Biochemist: How does a binder grip a long, mostly helical surface where hydrophobic side chains lie between carboxylates and lysines? That is the problem at this site on a YwqH-like family protein from Staphylococcus.

The target sequence is: MSNKFAIRQQISQKNSEKIEKNTELTGLNGDLERLENALKDVKSAKDDFNQAKSSYDKTKITDSDWKGETRNKSNKKKQEINSELKNVNQDFENAENDLEDDISKKNKEIKGVENQISKLSHDIKVLEAKL

The starting minibinder, 84 residues long, is: MLRSALRAAARQFKILRQFVDDVREAMLRRFDRAEVNAGGPDAPILRGEKDRLDGRFPKIRDFVLEQYRDLLEAQRRERRRRRR

A model of the two together, with the target as the first chain:
């Protein structure tokens, strides 16, 4: 009789913990969805930029078109423009990496909470069998 | 020959100038959306990334304008030579 009362108390406590963990899991999944949507927006901006960069890269000036100092000045400015375009791509990659790191951390948090819920569910079943 | 090369280079820089203006606007809109979607501690990080990206476009624009001015100067020199 007193042993079964203690078992029911343990079941009640574990059910309360499970409710709290499920609430936490819902928040974490919401966070993950928001981070994934932000990453999609950054990737879309990068894709738009690189599509436009491709159009720029296709416009070429051949060596036979001009010579001397005018060609040298143009080539230097083109190299400077290309360097800045490369820097823009690096900035996109840094933003993607920051978001991907946070997504990875969020997934690990989600997995940990899911495992805790599974353990609570198993513990409750074991306790219920003692009744 | 120089005139043909200058026309090709001018077309290239006109394309790049349009691209810089249009891409900047689209990029800023997508980053603003990403900031809102992420929320929380990632929002200020994404705003910082946006500001850094936006800071590069004035440099690209200035390089394009400088090269355009150099092309105009080369064209003026060619016209002076032909007046003989």
């Amino acid at each position: 009789m007193s042993n079964k009362f203690a078992i029911r108390q343990q079941i009640s406590q574990k059910n309360s913990e499970k409710i709290e963990k499920n609430t936490e899991l819902t928040g974490l999944n919401g966070d993950l969805e928001r981070l994934e949507n932000a990453l999609k927006d950054v990737k879309s901006a990068k894709d738009d930029f690189n599509q436009a960069k491709s159009s720029y890269d296709k416009t070429k000036i051949t060596d036979s078109d001009w010579k001397g100092e005018t060609r040298n000045k143009s080539n230097k400015k083109k190299q400077e423009i290309n360097s800045e375009l490369k820097n823009v791509n690096q900035d996109f990659e840094n933003a993607e990496n920051d978001l991907e790191d946070d997504i990875s951390k969020k997934n690990k948090e989600i997995k940990g909470v899911e495992n805790q819920i599974s353990k609570l569910s198993h513990d409750i079943k074991v306790l219920e069998a003692k009744l | 020959m120089l005139r043909s090369a200058l026309r090709a280079a001018a077309r290239q820089f006109k394309i790049l100038r349009q691209f810089v203006d249009d891409v900047r606007e689209a990029m800023l809109r997508r980053f603003d959306r990403a900031e809102v979607n992420a929320g929380g501690p990632d929002a200020p990080i994404l705003r910082g990334e946006k500001d850094r990206l936006d800071g590069r476009f004035p440099k690209i624009r200035d390089f394009v304008l400088e090269q355009y001015r150099d092309l105009l100067e080369a064209q003026r020199r060619e016209r002076r030579r032909r007046r003989r």

Structural biologist: It has to cover the nonpolar patches while accommodating the charges beside them, and this binder lays two helices along the site. All structures and binding effects here are computed, and none is measured. Each variant is compared with the template, meaning the best design so far.

Biochemist: What happens with the binder mutations A38G and E66F?

Structural biologist: Together they are expected to reduce affinity. Ala38, in helix 1, only grazes target Arg34 and Ala38, while Glu66, in helix 2, forms a salt bridge with target Lys77. The variant cannot be placed reliably on the target. Glycine may loosen the helix and phenylalanine cannot keep the ion pair, but their effects cannot be separated.

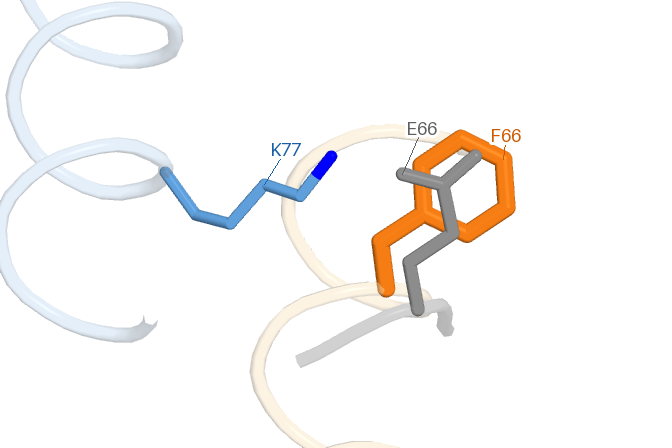
E66F beside target Lys77, with the old side chain gray, the new one orange and the target's residues blue. In every panel, a dashed line is a polar contact in that particular model; the text follows the consensus of the predictions, so the two can differ.

Biochemist: What about R56E?

Structural biologist: This too is expected to reduce affinity. Arg56, in helix 2, pairs with target Glu84 and Asp91 and rests against Asn87 and Val88. With glutamate, no dependable binding mode emerges, probably because an acid now faces acids.

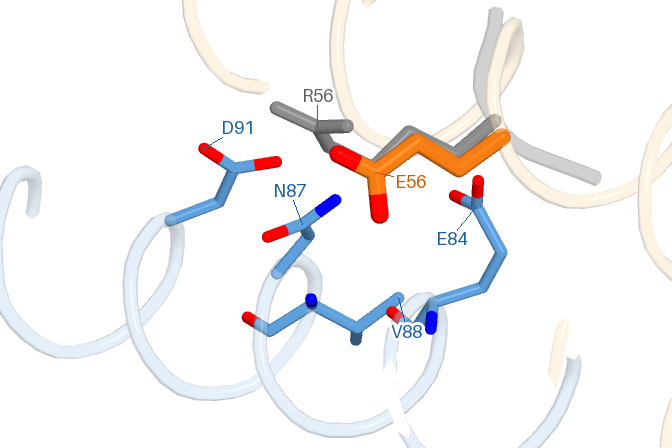
R56E with target Glu84, Asn87, Val88 and Asp91.

Biochemist: And L53R, a turn away?

Structural biologist: Reduced affinity is expected. Binder Leu53 sits against target Val88, Asp91 and Phe92. The variant's placement is uncertain, but burying a charge against valine and phenylalanine plausibly costs more than Asp91 could repay.

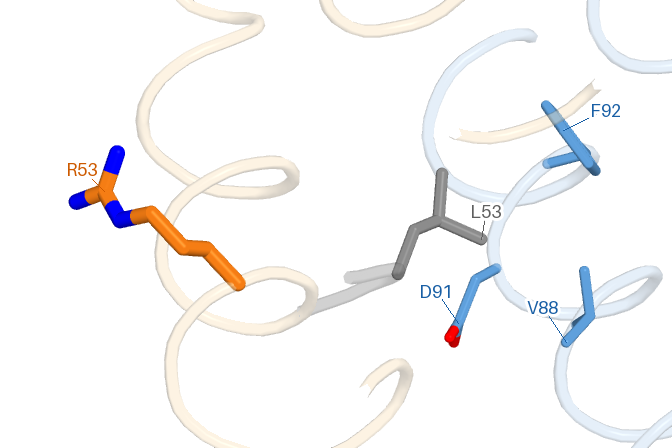
L53R overlaid on the template's pose, with target Val88, Asp91 and Phe92.

Biochemist: How does L53F fare?

Structural biologist: It is also expected to reduce affinity, and again gives no trustworthy complex. Phenylalanine is hydrophobic, so charge cannot explain both results. Both replacements are larger than leucine, which suggests limited room.

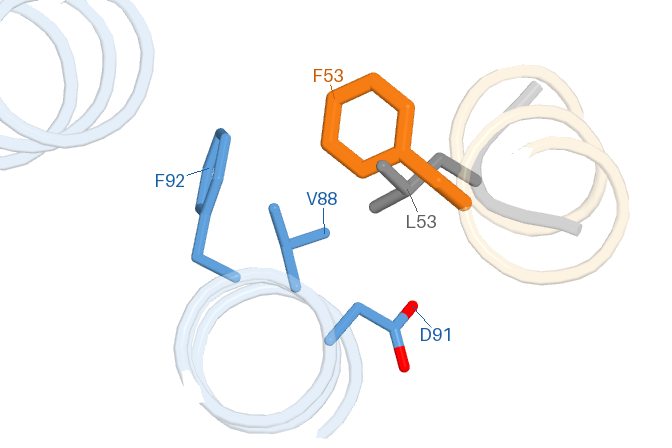
L53F with target Val88, Asp91 and Phe92.

Biochemist: What do A34G and R52M do together?

Structural biologist: The pair is expected to reduce affinity. Ala34 in helix 1 touches target Ala38, and Arg52 in helix 2 lies against target Asp91. The new contacts are too uncertain to describe. Losing a helix-favoring methyl group could matter, as could losing a positive charge beside an acid.

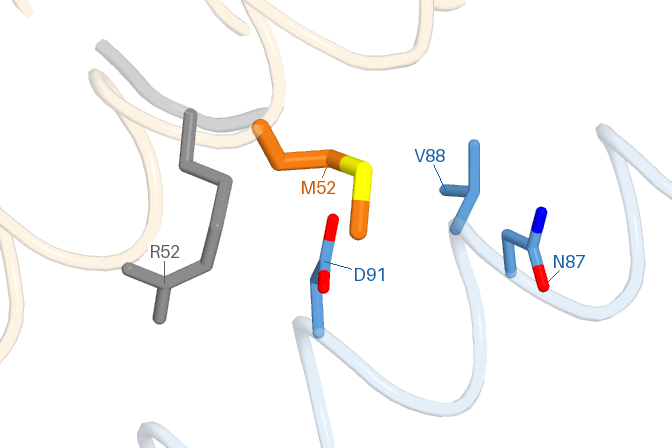
R52M overlaid on the template's pose, with target Asn87, Val88 and Asp91.

Biochemist: What about F19I?

Structural biologist: It is expected to enhance affinity greatly, and this variant becomes the template. Phe19, in helix 1, contacts target Phe49, Ala52 and Leu85. Isoleucine keeps Phe49 and Ala52 but no longer reaches Leu85. The contacts alone don't explain the gain, though a smaller hydrophobic side chain may let the helices settle together more comfortably.

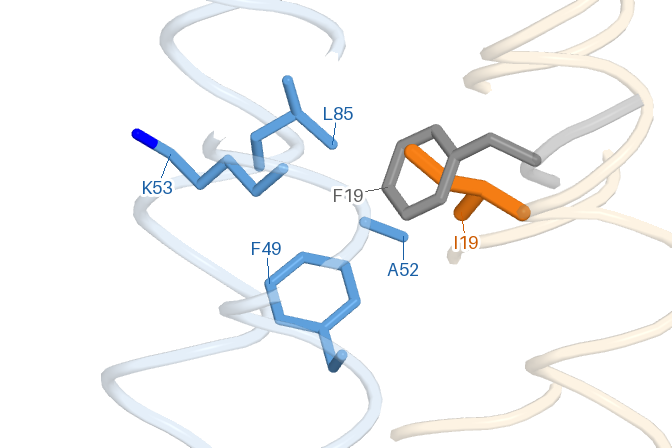
F19I with target Phe49, Ala52, Lys53 and Leu85.

Biochemist: And R30T with I60R?

Structural biologist: A large reduction in affinity is expected. Arg30, in helix 1, lies along target Ser44 and Ala45 and forms a salt bridge with Asp48, while Ile60, in helix 2, touches target Glu84. The variant has no well-defined bound arrangement. Threonine cannot keep the bridge, and arginine may crowd position 60, so either could be responsible.

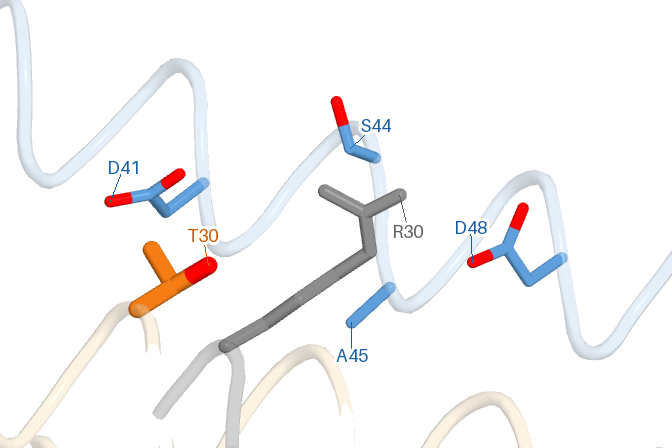
R30T overlaid on the template's pose, with target Asp41, Ser44, Ala45 and Asp48.

Biochemist: What comes of A9S and R77L?

Structural biologist: They are expected to reduce affinity sharply. In helix 1, Ser9 brushes target Ile61 much as alanine does. In helix 2, Leu77 removes a positive charge near target Lys73 but finds no lasting contact. Elsewhere, binder Asn37 meets target Arg34, and binder Asp42 leaves target Leu35 and Asp102. These changes don't readily account for so large a loss.

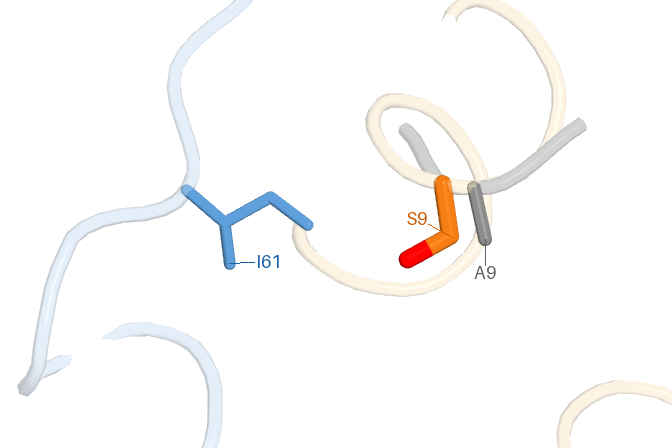
A9S beside target Ile61.

Biochemist: How about R30M with Q67E?

Structural biologist: Affinity is expected to be much reduced. In the template, Arg30 pairs with target Asp48, and Gln67, in helix 2, hydrogen-bonds to target Ser74 and leans on Lys77. The variant yields no reliable complex. Both variants lacking Arg30 fare badly, which suggests its salt bridge matters, but neither changes it alone.

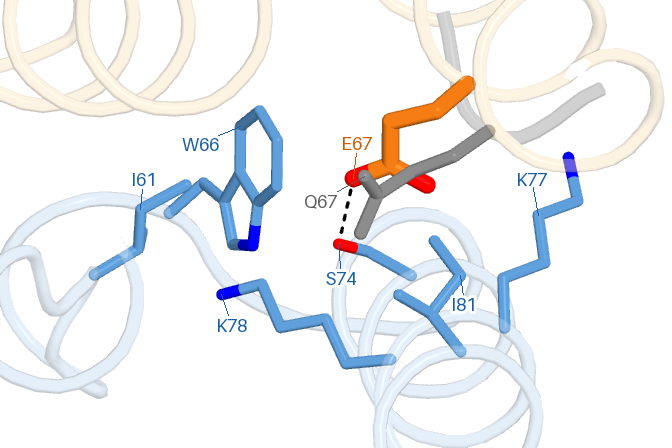
Q67E with target Ile61, Trp66, Ser74, Lys77, Lys78 and Ile81.

Biochemist: What does D62T do?

Structural biologist: It is expected to reduce affinity. Neither side chain at this helix 2 position engages the target consistently. Elsewhere, binder Ile45 loses touch with target Asp98, and binder Arg77 is no longer near target Lys73. The cause may be indirect, perhaps a β-branched residue disturbing the helix.

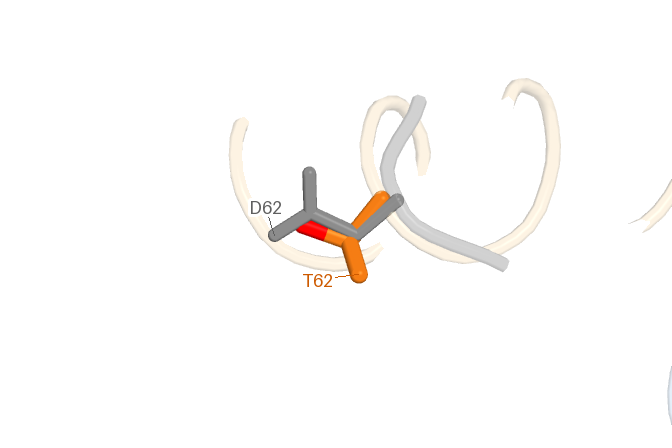
D62T, with no target residue near enough to be drawn.

Biochemist: And F63L, next door?

Structural biologist: Strongly enhanced affinity is expected, so the mutation joins F19I in the template. Phe63 lies against target Glu80, Ile81 and Glu84, whereas leucine meets Lys77, Glu80 and Ile81. Binder Lys59 also gains a salt bridge with target Glu84. Removing the ring may free that carboxylate for pairing while Ile81 stays covered.

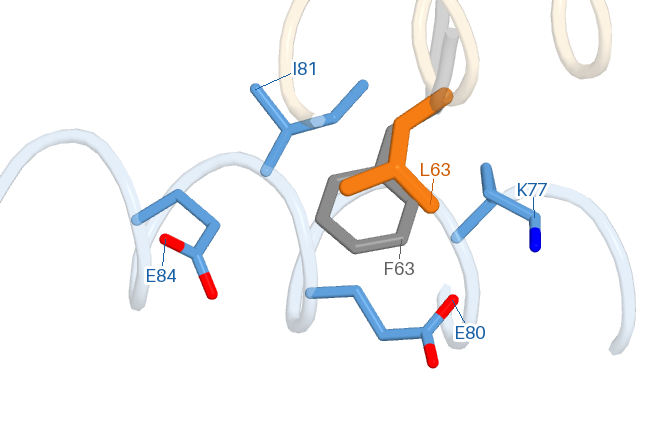
F63L with target Lys77, Glu80, Ile81 and Glu84.

Biochemist: What happens with A8S and K59L?

Structural biologist: This variant is expected to reduce affinity. Ser8, in helix 1, keeps alanine's contact with target Ile61 and adds a hydrogen bond to the backbone of Lys60. Binder Met1 and Arg11 also pick up target Asp65 and Thr59, respectively. But Leu59 only skims target Glu84, and the lost salt bridge may outweigh those additions.

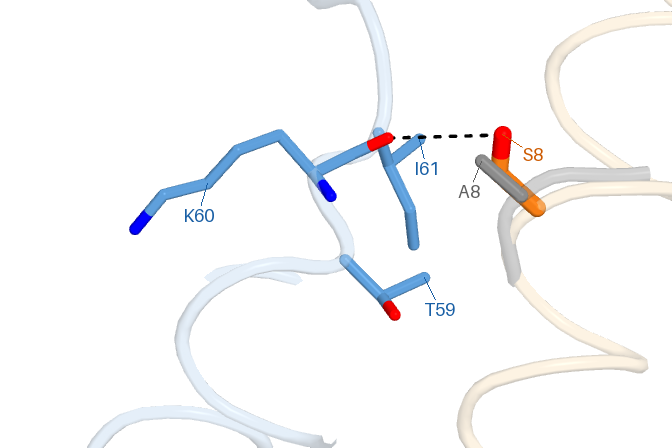
A8S with target Thr59, Lys60 and Ile61.

Biochemist: How does V23M compare?

Structural biologist: The expectation is reduced affinity. Val23, in helix 1, touches target Phe49, and methionine additionally reaches Ala52, Lys53 and Leu85. Farther along, binder Gln12 leaves target Tyr56 and trades its hydrogen bond to the Thr59 backbone for one to the Lys60 backbone. The longer side chain may push the helix out of its preferred seat.

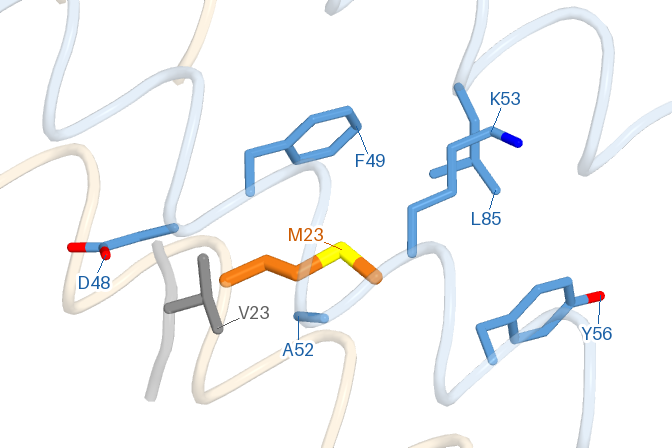
V23M with target Asp48, Phe49, Ala52, Lys53, Tyr56 and Leu85.

Biochemist: What about I45R with Q67D?

Structural biologist: They are expected to enhance affinity, and both enter the template. In helix 2, Ile45 simply rests on target Asp98, whereas arginine forms salt bridges with Asp98 and Asp102. Asp67 keeps glutamine's contact with target Lys77, hydrogen-bonds to Ser74 and pairs with Lys78, which also gains a hydrogen bond with binder Gln12. Both mutations appear to complement local charge, so neither can take sole credit.

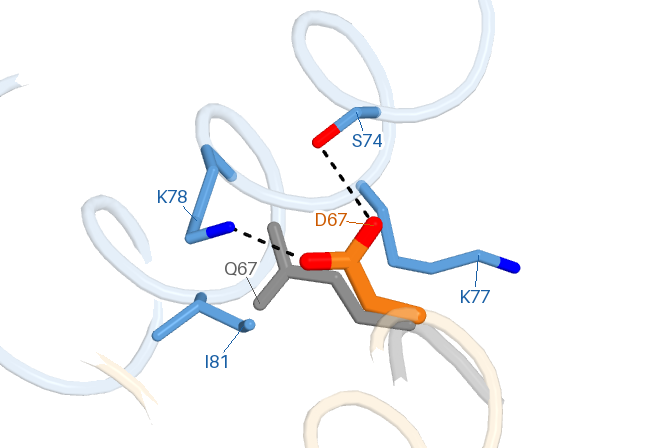
Q67D with target Ser74, Lys77, Lys78 and Ile81.

Biochemist: And G48R with A74G?

Structural biologist: Affinity is expected to stay about the same, and the template is kept. Both positions are in helix 2. Residue 48 has no persistent target partner as glycine or arginine, and residue 74 only grazes target Thr70 either way.

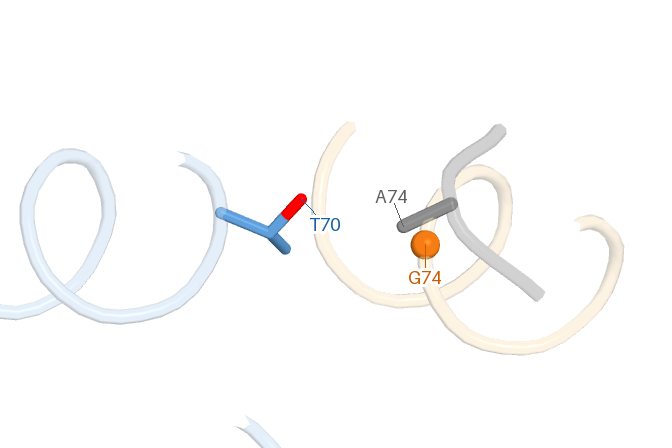
A74G beside target Thr70.

Biochemist: What do M1S and D42S do?

Structural biologist: Enhanced affinity is expected, and both are carried forward. At the binder's N-terminus, methionine's faint contact with target Asp65 gives way to a hydrogen bond from the Ser1 backbone. In helix 2, Asp42 touches target Leu35 but sits near the like charge of Asp102, whereas Ser42 hydrogen-bonds to that carboxylate. Relief of repulsion is a plausible reason, although either mutation may contribute.

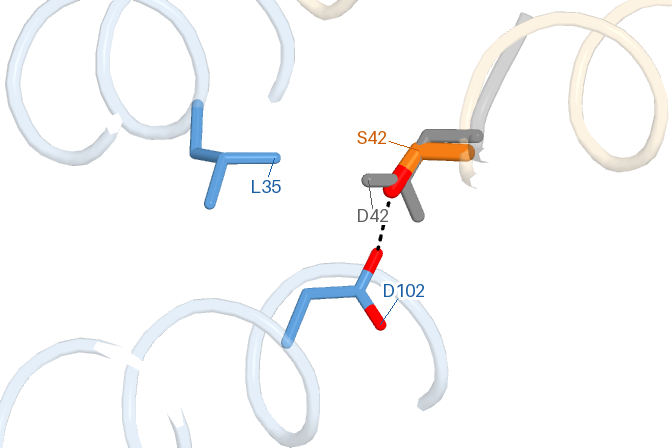
D42S with target Leu35 and Asp102.

Biochemist: How about A9H and D21S?

Structural biologist: They are expected to leave affinity essentially unchanged, so neither is adopted. In helix 1, His9 presses more fully than alanine against target Ile61 and Trp66 and hydrogen-bonds to Ser74, while residue 21 has no regular partner before or after. Binder Leu16 and Phe31 lose contact with target Lys78 and Ala45, respectively, which may offset the gains.

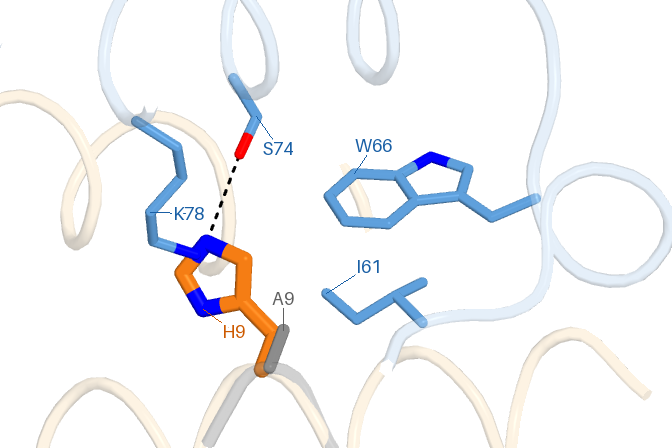
A9H with target Ile61, Trp66, Ser74 and Lys78.

Biochemist: Which design comes out best overall?

Structural biologist: The one carrying M1S, F19I, D42S, I45R, F63L and Q67D. Its interface is confidently modelled, and its predicted affinity is far better than the starting design's.

Its sequence is: SLRSALRAAARQFKILRQIVDDVREAMLRRFDRAEVNAGGPSAPRLRGEKDRLDGRFPKIRDLVLEDYRDLLEAQRRERRRRRR

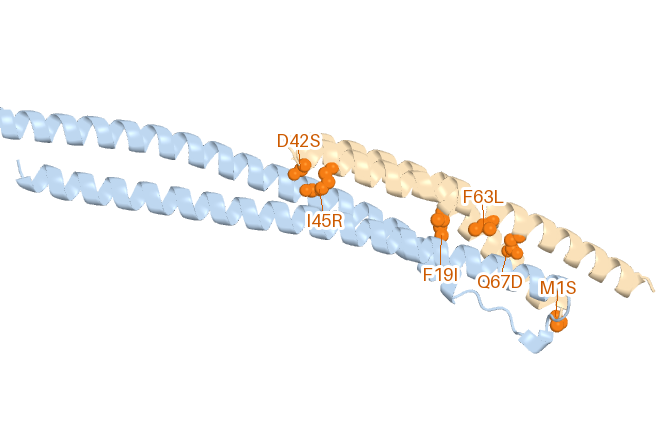
The whole final complex, with the target pale blue, the binder pale orange and side chains that differ from the start as orange spheres.

Biochemist: So what does this target want from a binder?

Structural biologist: The predictions favor moderately sized aliphatic side chains along the middle of the interface. Binder Ile19 and Val23 meet target Phe49, Leu53 covers target Val88 and Phe92, and Leu63 covers target Ile81. Larger residues fare worse at each of these positions, even when they touch more of the target. Binder Met27 and Phe31 extend this surface around target Phe92, though no variant tests them.

Around that core, the predictions favor matching charge locally. Binder Arg30, Arg45, Arg52, Arg56 and Lys59 face target Asp48, Asp98, Asp91 and Glu84, while binder Glu66 and Asp67 face target Lys77 and Lys78. A neutral hydrogen-bond donor at position 42 appears to suit target Asp102. Of these polar positions, only 56 is tested alone, so the others are less certain. The things to avoid are extra bulk or charge in the core, acids facing acids, and giving up salt bridges for contacts at the edge.